# Review of a minibinder against intraflagellar transport protein 56

The starting design was an 86-residue minibinder that set three strands and its second helix against a mostly helical surface of intraflagellar transport protein 56 from Ecdysozoa, possibly a single domain. All structures and binding effects described here were computed, and none was measured.

Target: MTTGRQCMASTFFLMKQFEDVLLYLSSVKTYFPNDDAFNFNYAQAKAATGAYAEAEETFLLIQSEKVRSDYVYLSWLARCYIMNRKARLAWELYLKMETSAESFSLLQVIANDCYKMGQFYYSAKAFDVLERLDPNPEYWEGKRGACIGLFQMIIANLEPK

Starting design: SPEEVHEDGLEDPEAKAEIERIIADYRRRIARGDGDEEDINREFLDALARVLRSLGMKLGAVMVDVDGNFTILAKTEEGLSVNRFQ

Predicted starting complex, target first:
């Protein structure tokens, strides 16, 4: 859902040349030491260009509780965690949220992105909660697929190399 | 870089007022959902760039904080202009 404040991610997408934005922000970063607003935008640019490890680091520099509780922050950080194969940390972000439309949206990110990344345990956990909150066959099917994927990984790890 | 950073480097009151109008128009159009968001974004950036270019400045980046406040970074002959708008 887009509001006036949520335009922050949209602002970076406005330029559509995320690599050029990243280079520009990198060139001026020394003028913004410990600036939460700068780091918020900088980390988004890093994530949008696929530099998820650097994006995660930069998001974690932000100390403002107002920023750290904002859904744009939480969803980007969760996506960074998942892309960095740290699905457990993304799940912990969800657990700290109060139940809301935003927490439901984060569950959808976790369920789907973990599935695509092969982090099936947390994908299954997220789909399970989604199905309980909204009995939709899609969520049950997602949970089933994630459970099958998890089983296949366990069997693969038991095979001789 | 040896280039200087100029906080509130837009000293031209007419240019500041025009940028304030561009930001206000952008916020209103986004809030109302009037048209394609991509087009609204492009027009916003183009309008900012035109004002800055008339002052010999090149738009570098537009940053937004969680409160929706804008920071416009622009390159000048003297260095980096940092311009904050609520």
């Amino acid at each position: 859902m887009t509001t006036g404040r949520q335009c922050m991610a949209s602002t970076f997408f406005l330029m559509k040349q995320f690599e050029d934005v990243l280079l520009y922000l990198s060139s001026v970063k020394t003028y913004f030491p410990n600036d939460d607003a700068f780091n918020f935008n900088y980390a988004q640019a890093k994530a949008a260009t696929g530099a998820y490890a650097e994006a995660e680091e930069t998001f974690l520099l932000i100390q403002s509780e107002k920023v750290r509780s904002d859904y744009v922050y939480l969803s980007w950080l969760a996506r960074c965690y998942i892309m960095n194969r740290k699905a457990r940390l993304a799940w912990e972000l969800y657990l700290k949220m109060e139940t809301s439309a935003e927490s439901f949206s984060l569950l959808q990110v976790i369920a789907n992105d973990c599935y695509k990344m092969g982090q099936f345990y947390y994908s299954a956990k997220a789909f399970d909660v989604l199905e309980r909150l909204d009995p939709n066959p899609e969520y049950w099917e997602g949970k089933r697929g994630a459970c099958i994927g998890l089983f296949q990984m366990i069997i693969a790890n038991l095979e001789p190399k | 870089s040896p280039e200087e950073v100029h906080e509130d480097g837009l000293e031209d009151p007419e240019a500041k007022a025009e940028i304030e109008r561009i930001i206000a128009d952008y916020r209103r159009r986004i809030a109302r959902g009037d048209g394609d968001e991509e087009d609204i974004n492009r027009e916003f950036l183009d309008a900012l760039a035109r004002v800055l270019r008339s002052l010999g400045m090149k738009l570098g980046a537009v940053m937004v904080d969680v409160d929706g406040n804008f920071t416009i970074l622009a390159k000048t002959e003297e260095g980096l202009s940092v311009n904050r708008f609520q």

The binder's strands covered target Y24, Y31, F32 and F38, while helix 2 rested on target L14. In a binder loop, V66 lay against target F40 and D67 formed a salt bridge with target K66. Every mutation below was in the binder.

Variant 1. E20R+G60L changed a helix 1 glutamate with no lasting target contact and a strand 1 glycine that grazed target Y24. The pair was predicted to weaken binding greatly, and no reliable pose emerged. Leucine may have been too bulky beside the tyrosine, although the charge reversal could also have contributed.

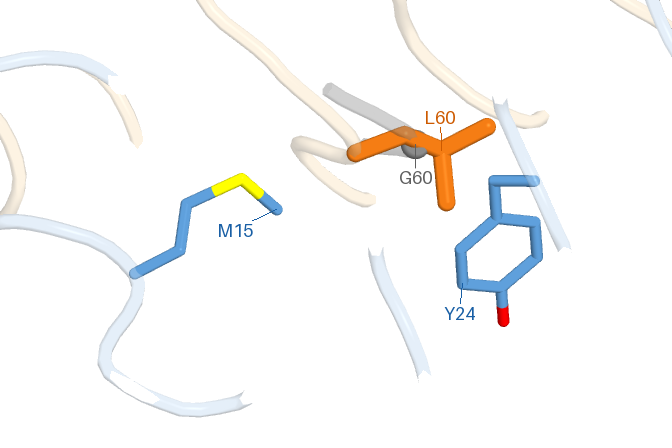
Binder G60L near target M15 and Y24, with the old side chain gray, the new one orange and target residues blue. Only one of the repeated predictions is pictured each time, with dashes for its possible hydrogen bonds; the discussion ignores those that don't recur across predictions.

Variant 2. V66E+V82A replaced the loop valine touching target F40, V67 and D70, and the strand 3 valine on target F32. This was predicted to be severely damaging, leaving the binder's placement uncertain. Glutamate probably suited neither the hydrophobic patch nor acidic D70, and alanine offered F32 less surface.

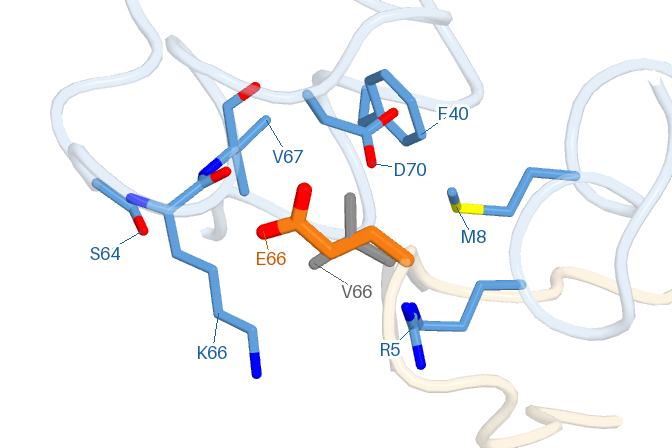
Binder V66E, laid onto the earlier pose, among target F40, K66, V67 and D70.

Variant 3. In N41W+M63A, the helix 2 asparagine had rested on target L14, and the strand 1 methionine on target F38 and N41. Predicted binding weakened sharply, with no dependable pose. Shortening the methionine may have left a cavity, or tryptophan may have crowded the helix contact.

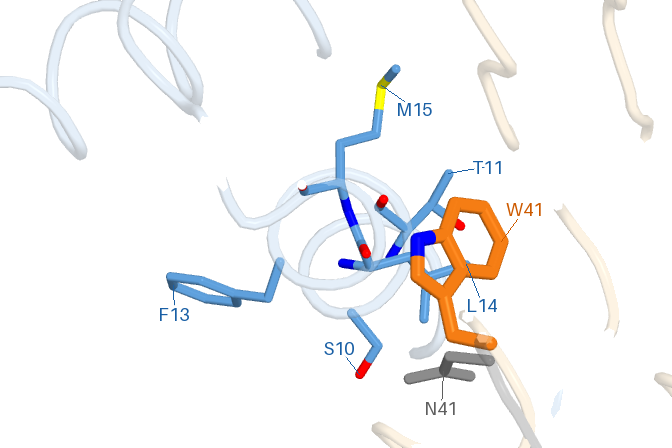
Binder N41W, superimposed on the earlier pose, beside target F13, L14 and M15.

Variant 4. V66L+E78D lengthened the valine against target F40, V67 and D70 and shortened a loop glutamate that had no stable partner. It was predicted to weaken binding. Leucine met the same residues and aspartate stayed free, so the contacts did not explain the loss.

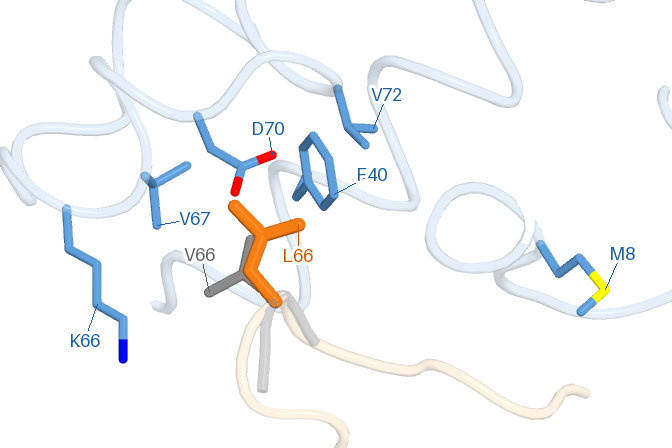
Binder V66L with target F40, K66, V67 and D70.

Variant 5. L73R+A74V altered strand 2, where leucine lay on target Y24 and F32 and alanine brushed Y24. The combination was predicted to be damaging. The binder adopted a different pose, with arginine forming a salt bridge to target D70 and valine making no consistent contact. The ion pair apparently did not repay the lost packing against aromatic rings.

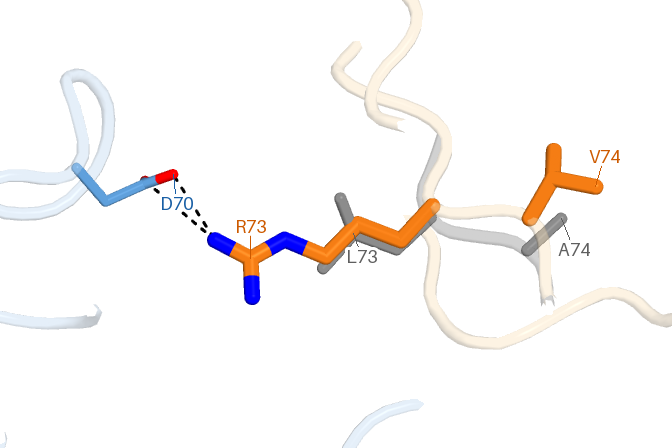
Binder L73R+A74V and target D70, with the old binder laid onto the new pose.

Variant 6. Y26F+V62A trimmed two lightly engaged residues, a helix 1 tyrosine near target C7 and L14 and a strand 1 valine near target T11. Binding was predicted to weaken. The pose shifted, phenylalanine lost the tyrosine's contacts, and alanine only skimmed target S10. The original side chains may have helped seat the binder.

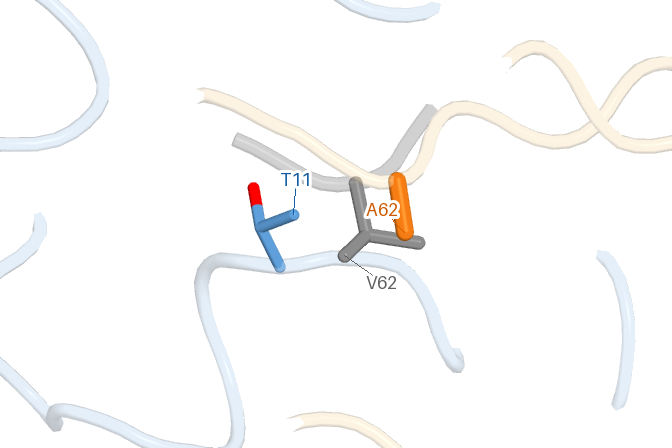
Binder V62A beside target T11.

Variant 7. Y26H+G60A changed the same tyrosine, at the edge of target C7 and L14, and the glycine beside target Y24. It was predicted to be strongly damaging, and no clear binding mode remained. Even a methyl group might have been too much at position 60, or the more polar histidine might have unsettled the binder's own packing.

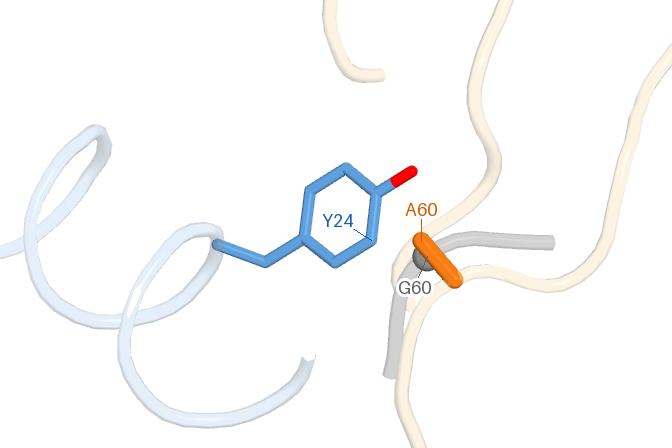
Binder G60A beside target Y24.

Variant 8. G60Y+L73V put a ring on the glycine next to target Y24 and shortened the leucine covering target Y24 and F32. A large weakening of binding was predicted, without a trustworthy pose. Crowding on one strand and lost reach on the other could each have spoiled the fit around Y24.

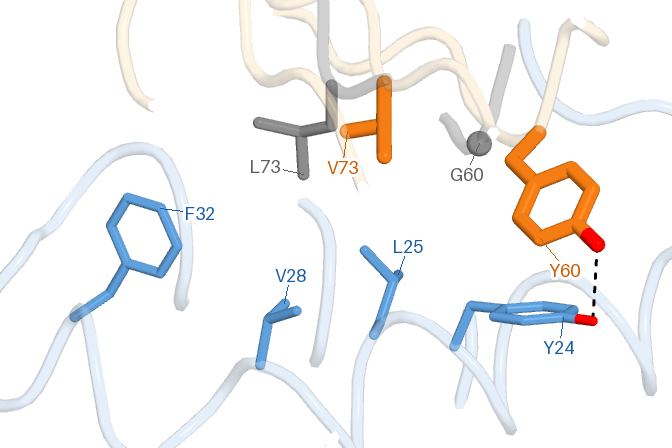
Binder G60Y+L73V with target Y24, L25, V28 and F32.

Variant 9. E3P+L80P replaced a loop glutamate that grazed target Y31 and a strand 3 leucine lying on target V28 and Y31. The pair was predicted to strengthen binding and became the current lead. Binder P3 settled against target T30 and Y31, while P80 kept the leucine's partners. Proline offers a compact nonpolar ring and restricts the backbone, which may have steadied this part of the interface, but neither mutation was tested alone.

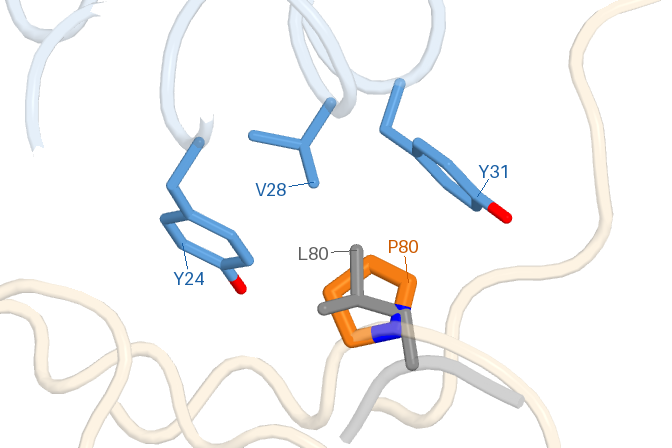
Binder L80P with target Y24, V28 and Y31.

Variant 10. L45Q+E78D changed a helix 2 leucine, which touched target T11 and L14 in the current lead, and the unengaged loop glutamate. This was predicted to be advantageous, and both mutations were carried forward. In a shifted pose, Q45 and binder N41 met target F13, D78 brushed target Y31, and P80 gained target F32. The benefit may have come from this reseating. E78D had also accompanied the loss in variant 4, so its own effect remained unclear.

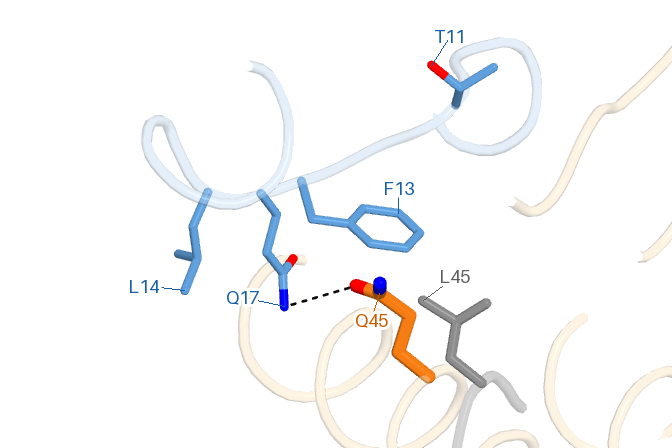
Binder L45Q with target T11, F13, L14 and Q17.

Variant 11. G60V+V64A altered strand 1 at the glycine near target Y24 and the valine whose backbone hydrogen-bonded to target N41. Predicted binding weakened markedly, and the binder could not be placed reliably. Bulk at position 60 was again a plausible cause, though alanine also favors strands less than valine does.

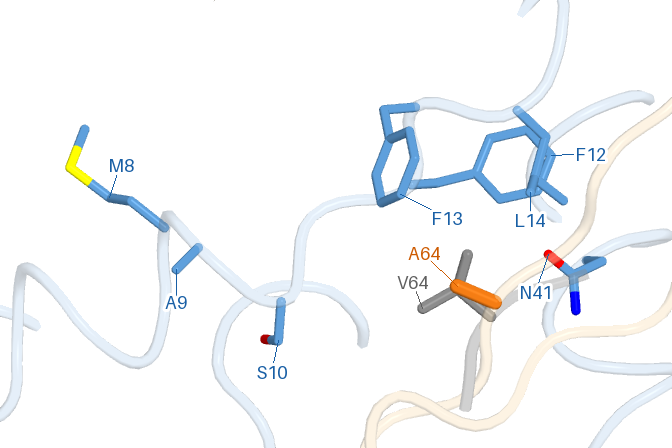
Binder V64A with target M8, F12, L14 and N41.

Variant 12. N41E+V64T replaced the binder asparagine now resting on target F13 and the valine bonded through its backbone to target N41. Predicted to strengthen binding, it became the current lead. The pose shifted, bringing E41 against target L14, and T64 kept the hydrogen bond. Threonine is branched like valine and probably preserved the strand's shape, while glutamate's methylene groups could lie against leucine. The gain could not be assigned to either alone.

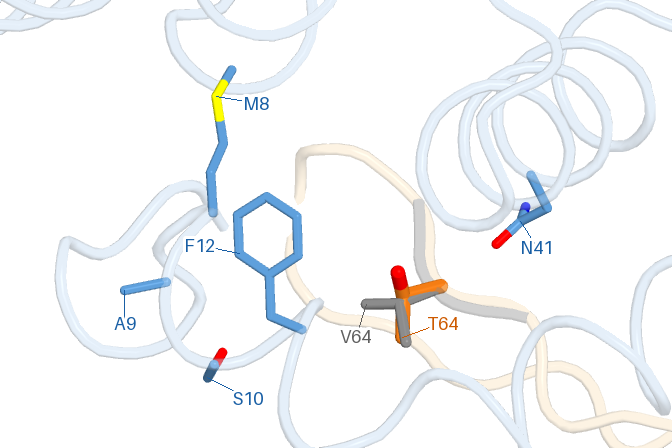
Binder V64T with target M8, S10, F12 and N41.

Variant 13. E4A+D67T removed two loop acids, one lightly touching target Y31 and the other paired with target K66. The change was predicted to be highly damaging and gave no settled pose. Neutral threonine cannot form the salt bridge, making it the likelier cause, though this was not isolated.

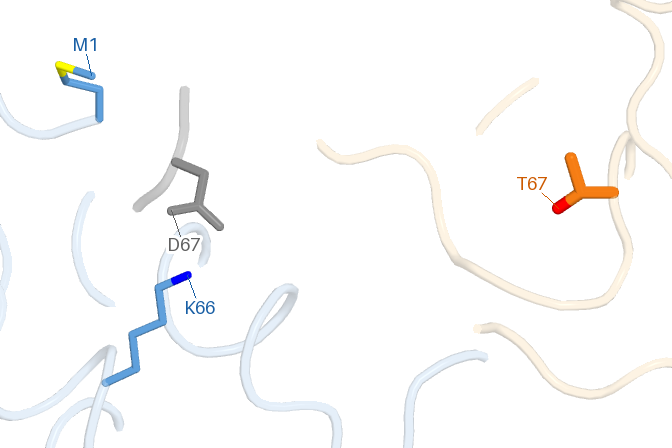
Binder D67T, laid onto the earlier pose, with target M1 and K66.

Variant 14. P2K+G60N exchanged the loop proline against target P33 and the glycine bordering target Y24. Binding was predicted to weaken greatly, with no credible arrangement of the complex. Lysine may have forfeited a snug contact between proline rings, and asparagine may have crowded the strand.

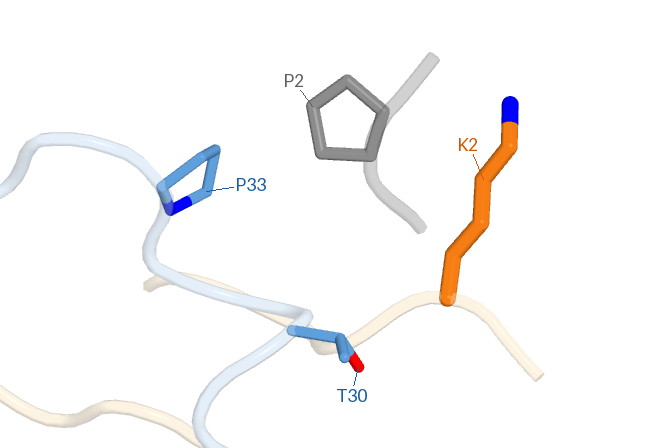
Binder P2K, overlaid on the earlier pose, near target T30 and P33.

Variant 15. A61V+D65L changed a strand 1 alanine set against target Y24 and an aspartate that skimmed target F40. It was predicted to be severely damaging, and the pose was unresolved. Valine may not have fitted against the ring, or the aspartate may have been supporting the adjoining loop.

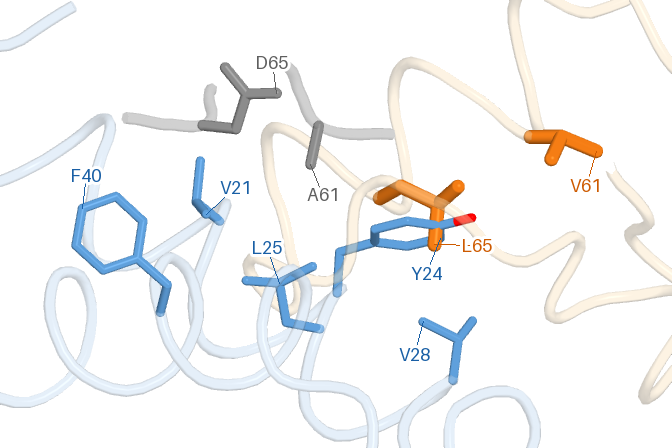
Binder A61V+D65L, laid onto the earlier pose, with target V21, Y24, L25 and F40.

The best design was variant 12, carrying E3P+N41E+L45Q+V64T+E78D+L80P. It was predicted to bind far better than the starting design, with a confidently modelled interface.

Final design: SPPEVHEDGLEDPEAKAEIERIIADYRRRIARGDGDEEDIEREFQDALARVLRSLGMKLGAVMTDVDGNFTILAKTEDGPSVNRFQ

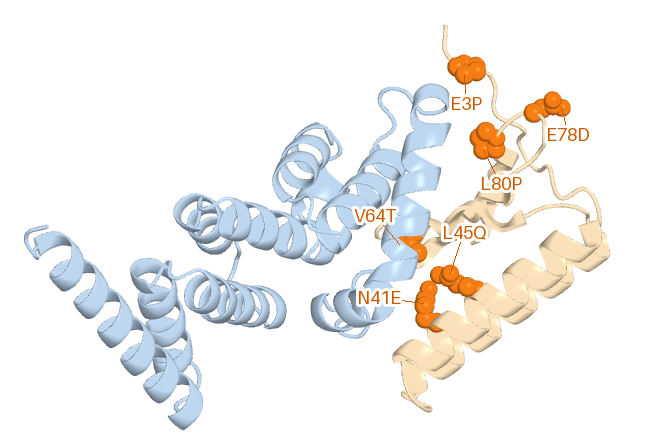
The final complex, with the target pale blue, the binder pale orange and side chains that differ from the start as orange spheres.

The predictions favored nonpolar cover for the target's aromatic residues: binder A61 and L73 on Y24, V5 and P80 on Y31 and F32, V82 on F32, M63 on F38, and V66 on F40. Prolines at binder positions 2 and 3 extended that cover to target P33 and T30. The favored polar anchors were an acid at binder position 67 facing target K66, and a strand-compatible residue such as threonine at 64, bonding through its backbone to target N41. Helix 2 accommodated longer polar residues, ending with E41 on target L14 and Q45 on target Q17.

Because mutations came in pairs, the cautions are inferences. The most consistent was to keep binder G60, since every variant replacing it was predicted to bind far worse. The predictions also disfavored charge at binder positions 66 and 73, extra bulk at 61 and 66, shortening M63 or L73, and removing the acid at 67.